Student: The target is DNA protection during starvation protein 1 from Blastopirellula, and the binder is a 94-residue minibinder.

Target: MTDHGAVKELGKLLADFAVFYQKLRGYHWNVVGKDFFPLHAKFEELYVAAAESIDEIAERIRGLGGNPPCTLAEFLKLTTLVEDNSQASAEAMVANLHADMGKLNDHVKKVHTHAEEIGDTGTVIILEDFIVSLEKERWMLSSYLQT

Starting design: DVSEEEVDAMVEEIEALDLKGQYEKAKEIMKKAYENEDETEYALFVLVRFYEKLGGNANDANSILKNVEKGRYSKDDLEAILFLIKKKIEKKEQ

Modelled complex:
């Protein structure tokens, strides 16, 4: 029986995406101010994409013969992100998401490096798509923050 | 590890400058933390405390401070707090 290291690292990454997903939903519900309409829509776009990423990671774990973490308690135990109660201003919400996407991208890159080292090509392909998407979204958020 | 006395002293040093100097000093603190990861936690405490002294929104400060208190911070949090500082200074200059 092969103990596949990518399964464990993907589980940790899944937890980060799950917490990020819920943070986006909270921001979508609670954002107020002059930028409400575009941010309300943008946060929804982002959490829909995060839900797709969560599903893809969980199913990759299953495809490798593992069992994904699947309870909120497991996600909170494994995550490297911090929950937010959505009391911050719209600008701080965007700044925090930009920071979280940087942390997510760094985490994806660490798992990507490990997957390459062990020859897990299917995981590598998935994670490269995530890197491109996260870097694109970070650029969009940084454009909001700078003007 | 991070000395509250050192944080308070640096915040007082920043506050002694004019608004342009305050922003430039905040950027310098962030740059030193980029050059030395051991400085990141100290820089975050300084910049969050300075943001609060500027009259920054307490909830905004707390949203970043929670990352530091949980040990789940990075250089990305420095960019977040520096942006908030920049916006606050720009508003004061109007």

How does it sit?

Tutor: Everything here, structures and outcomes alike, is predicted rather than measured. The binder's helix 4 lies along a target loop, touching V82, E83, D84, Q87 and S89. Its helix 5 rests on the target helix carrying A92, A95, A99 and K103. Between them, binder R72 hydrogen-bonds to the target's backbone.

Student: The first mutant changes R to Y at position 72, D to F at 77 and K to R at 87. What happens?

Tutor: Predicted affinity falls sharply, with no reliable placement. Aromatic rings cannot reproduce R72's hydrogen bonding or D77's salt bridge to target K103, so either loss may matter.

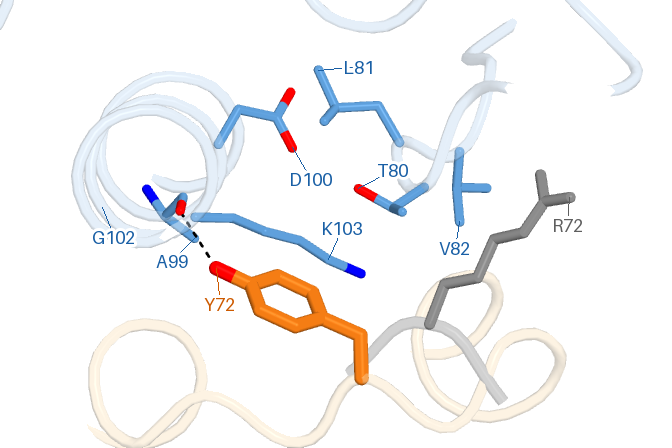
R to Y at 72 near target T80, V82 and K103, with the old side chain gray, the new orange and target residues blue. Only one of the repeated predictions is pictured each time, with dashes for its possible hydrogen bonds; the text counts only contacts that most of the models share.

Student: What about D to E at 60, N to E at 67 and K to E at 70?

Tutor: This mutant is far less likely to bind, by the model, and its position is uncertain. Binder D60 hydrogen-bonds to target S89, while N67 and K70 touch target V82. Added negative charge may suit that acidic loop poorly.

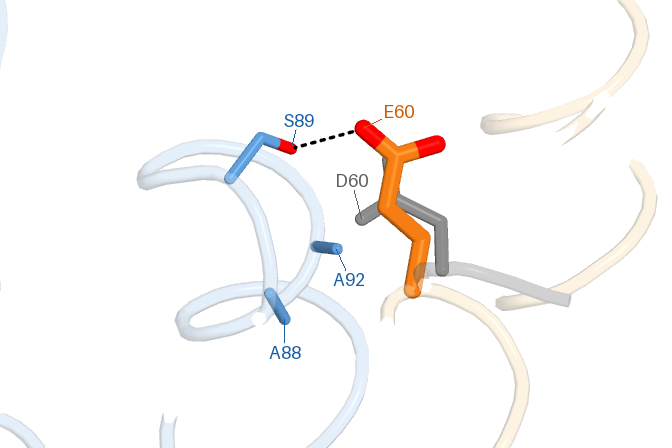
D to E at 60 near target A88, S89 and A92.

Student: And K to Y at 66 with D to Y at 77?

Tutor: The modelled interface deteriorates badly, leaving no dependable pose. Both changes remove salt bridges, to target D84 and K103 respectively, and their effects cannot be separated.

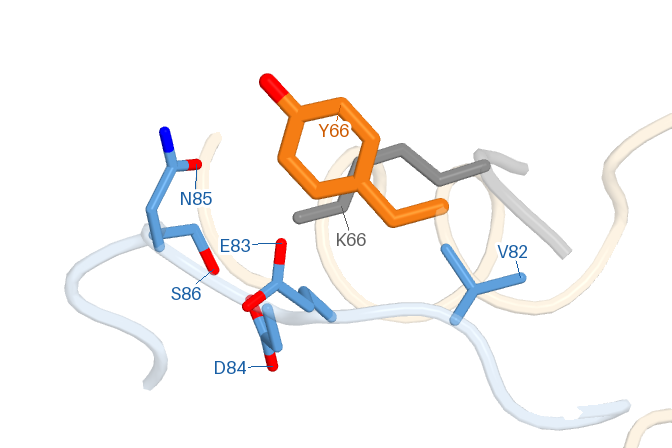
K to Y at 66 near target V82, E83 and D84.

Student: R to E at 72 with A to S at 80?

Tutor: It comes out far behind in the prediction, without a trustworthy placement. Glutamate cannot donate hydrogen bonds to target T79 and L81 as arginine does, and serine makes the contact with target A95 more polar.

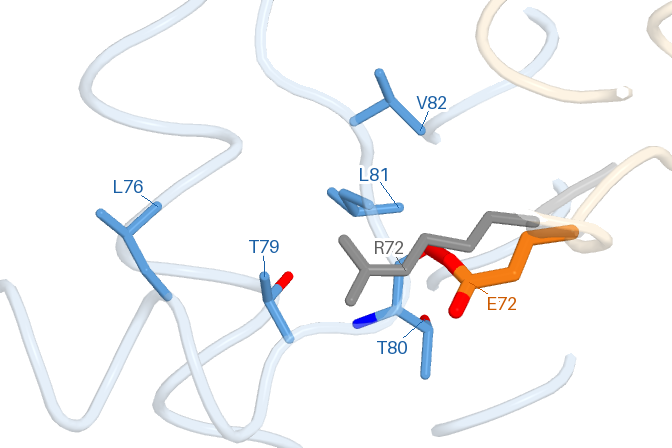
R to E at 72 near target T79, L81 and V82.

Student: How about D to E at 76 and K to I at 87?

Tutor: Predicted affinity holds about level, so the start remains the running best. Binder E76 loses the salt bridge to target R138, touches K103 and stays near the like-charged D106. Binder I87 makes fuller contact with target E91. Gains and losses may cancel.

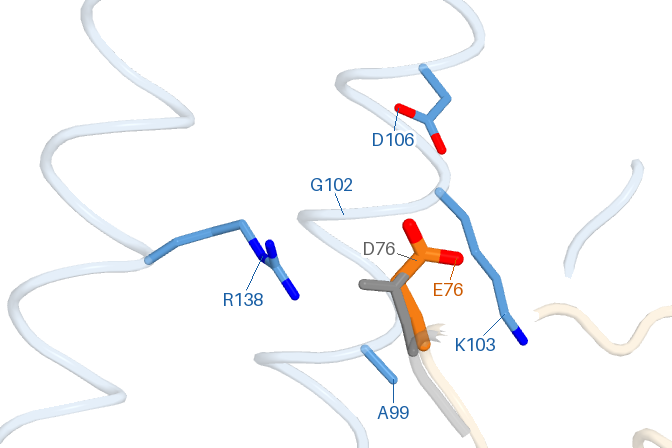
D to E at 76 near target K103, D106 and R138.

Student: R to Q at 72 with D to I at 76?

Tutor: The model finds binding much less likely and cannot settle the pose. Glutamine may be too short for the target backbone that R72 reaches, and isoleucine cannot pair with target R138.

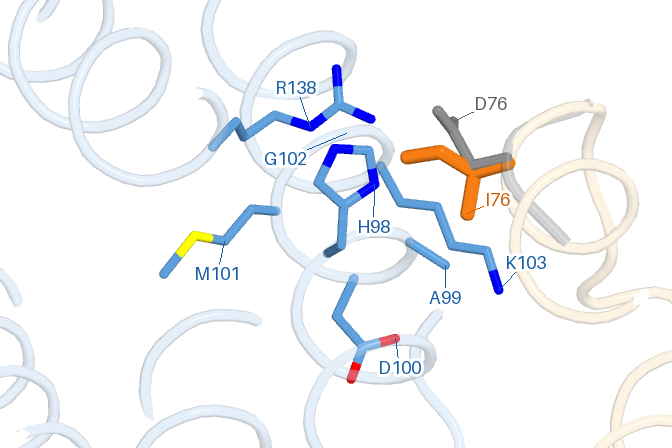
D to I at 76, overlaid on the earlier pose, near target A99, G102 and R138.

Student: K to E at 66 with L to F at 84?

Tutor: Predicted affinity falls steeply, and no convincing complex forms. Glutamate could repel target D84, which the lysine attracts, while phenylalanine could crowd target A92.

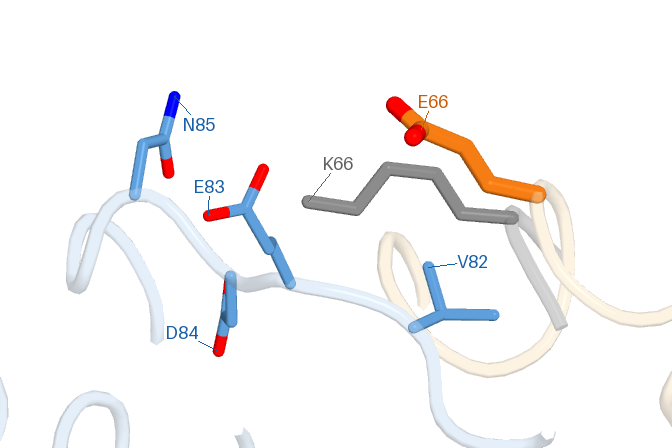
K to E at 66, overlaid on the earlier pose, near target E83 and D84.

Student: S to K at 63, K to R at 70 and S to E at 74?

Tutor: This mutant lands far behind in the prediction. The original binder residues meet target N96, V82 and K103 respectively. All the replacements are larger, but without a reliable pose, crowding is only a guess.

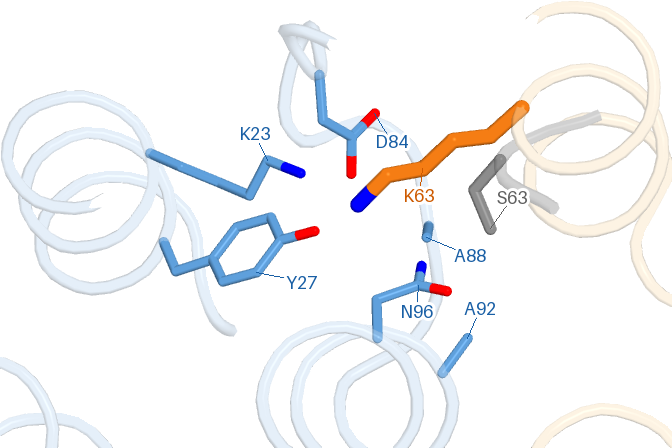
S to K at 63, overlaid on the earlier pose, near target Y27, D84 and N96.

Student: S to L at 63 with R to K at 72?

Tutor: The modelled interface improves, making this the running best. Binder L63 trades a hydrogen bond to target N96 for contact with D84, A92 and N96, plausibly filling space that serine leaves empty. Binder K72 keeps the bond to target T79 but not L81, and binder K87 gains a salt bridge to target E91.

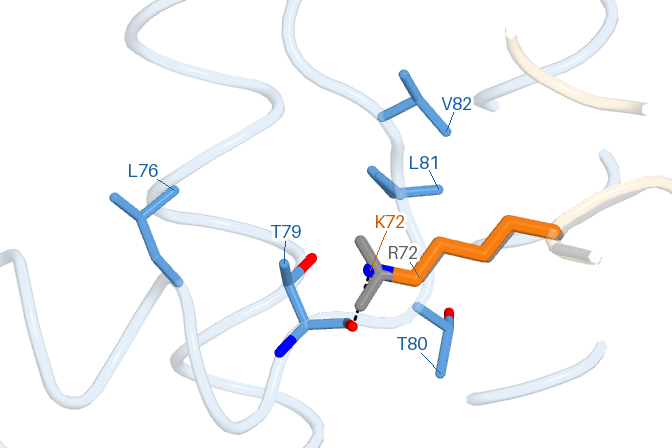
R to K at 72 near target T79, T80 and V82.

Student: From there, R to K at 49, L to S at 63 and K to R at 72?

Tutor: Predicted affinity falls, so L63 and K72 stay. Position 49 has no lasting target contact, and the other changes restore the original hydrogen bonds. Those bonds seem worth less than leucine's packing, though no change is isolated.

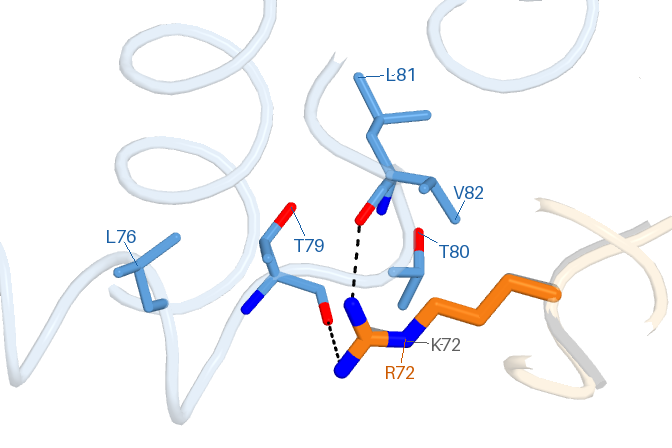
K to R at 72 near target T79, L81 and V82.

Student: S to R at 74 with K to E at 87?

Tutor: By the model, it is far less likely to bind. Binder R74 pairs with target D106 but approaches the positive R138, which loses its bridge to binder E79. Binder E87 turns attraction to target E91 into likely repulsion. One new salt bridge apparently cannot offset all that.

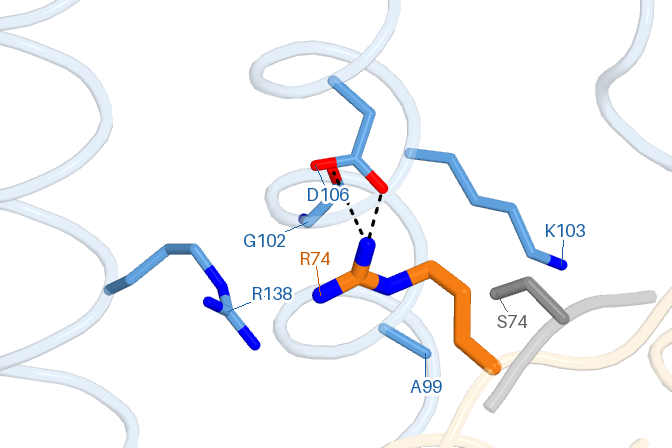
S to R at 74 near target K103, D106 and R138.

Student: I to Y at 64, K to D at 75 and D to N at 76?

Tutor: It comes out ahead in the prediction and becomes the running best. Binder N76 hydrogen-bonds to target D106 and R138, so a neutral amide plausibly relieves the repulsion from D106. Binder Y64 only grazes target A95 and N96, and D75 makes no steady contact, but either may contribute.

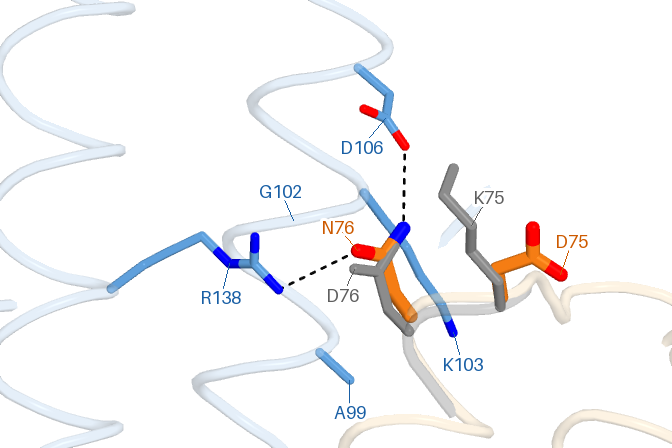
D to N at 76 and K to D at 75 near target D106 and R138.

Student: F to L at 45 with L to I at 63?

Tutor: Predicted affinity rises, and both changes carry forward. Binder I63 keeps contact with target D84 and N96 but loses A88 and A92, while position 45 stays off the interface. The contacts do not explain this gain.

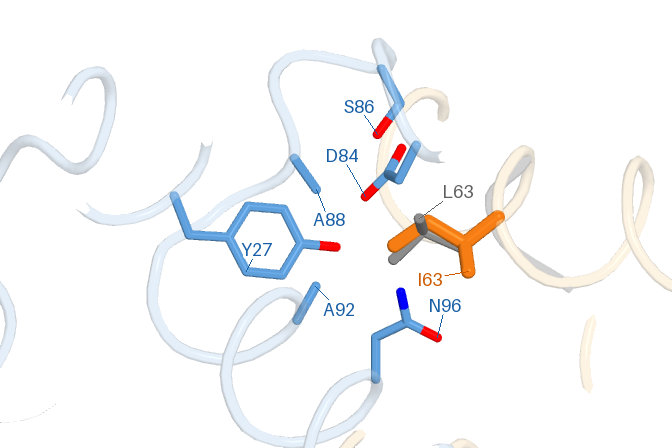
L to I at 63 near target D84, A92 and N96.

Student: D to T at 60 with A to V at 80?

Tutor: The modelled interface deteriorates severely, with no credible pose. Threonine may miss aspartate's hydrogen bonds to target S89, and valine may be too bulky against target A95.

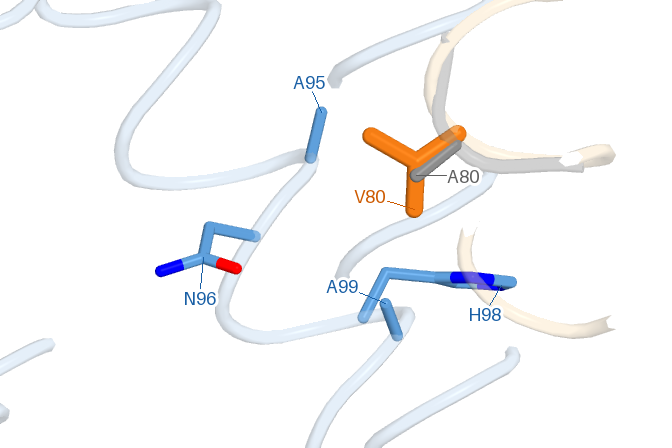
A to V at 80, overlaid on the earlier pose, near target A95 and A99.

Student: I to H at 63 with K to H at 66?

Tutor: Predicted affinity falls a long way, and the placement becomes uncertain. A polar ring may fit poorly between target D84 and N96, and histidine may not reach the target's E83 backbone as lysine does.

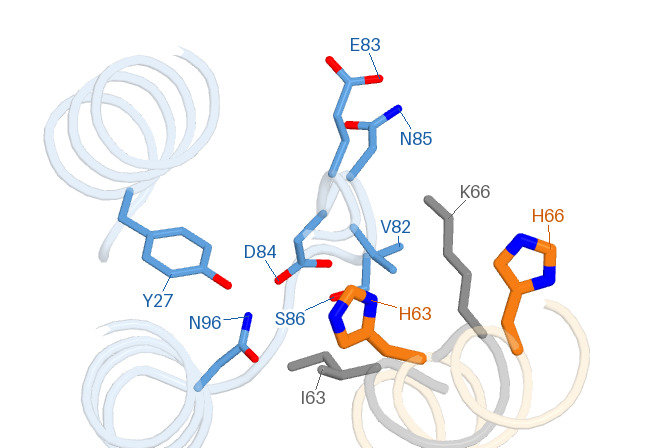
I to H at 63 and K to H at 66, overlaid on the earlier pose, near target E83, D84 and N96.

Student: K to H at 66 with E to N at 90?

Tutor: It comes out about even in the prediction, leaving the running best unchanged. Binder H66 still touches target V82 but loses the bond to E83, and position 90 has no steady contact. Histidine seems tolerable at 66, which casts suspicion on H63 in the previous mutant.

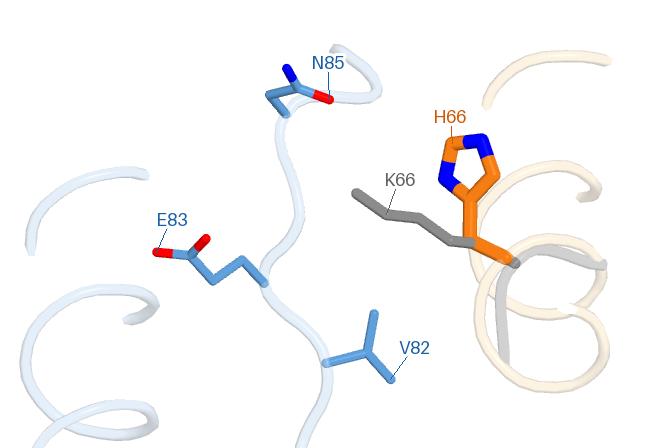
K to H at 66 near target V82, E83 and N85.

Student: Which design is best overall?

Tutor: The one carrying L45, I63, Y64, K72, D75 and N76. It comes out far ahead of the start in the prediction, with a confidently modelled interface.

Final design: DVSEEEVDAMVEEIEALDLKGQYEKAKEIMKKAYENEDETEYALLVLVRFYEKLGGNANDANIYLKNVEKGKYSDNDLEAILFLIKKKIEKKEQ

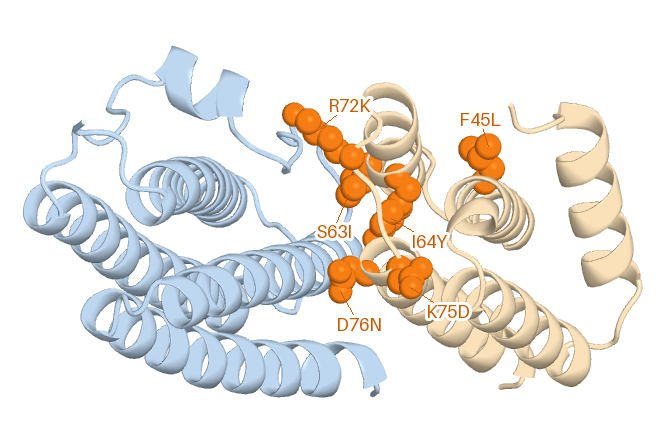
The final complex, with the target pale blue, the binder pale orange and changed side chains as orange spheres.

Student: What does this target want from a binder?

Tutor: The predictions favor a branched hydrophobic residue at binder position 63, against target D84 and N96, and a long, positive hydrogen-bond donor at 72, reaching the T79 backbone. At 76 they favor a neutral amide beside target D106.

They also favor keeping binder N59 and D60 bonded to the target loop, and K66, N67 and K70 around target V82. On helix 5, D77 and E79 pair with target K103 and R138, while small A80 and hydrophobic F83 and L84 supply packing.

Avoid acids at 66, 72 and 87, and be wary of extra bulk at 74, 80 and 84, aromatics at 77, and polar residues at 63. Every mutant combines changes, so these preferences remain inferences.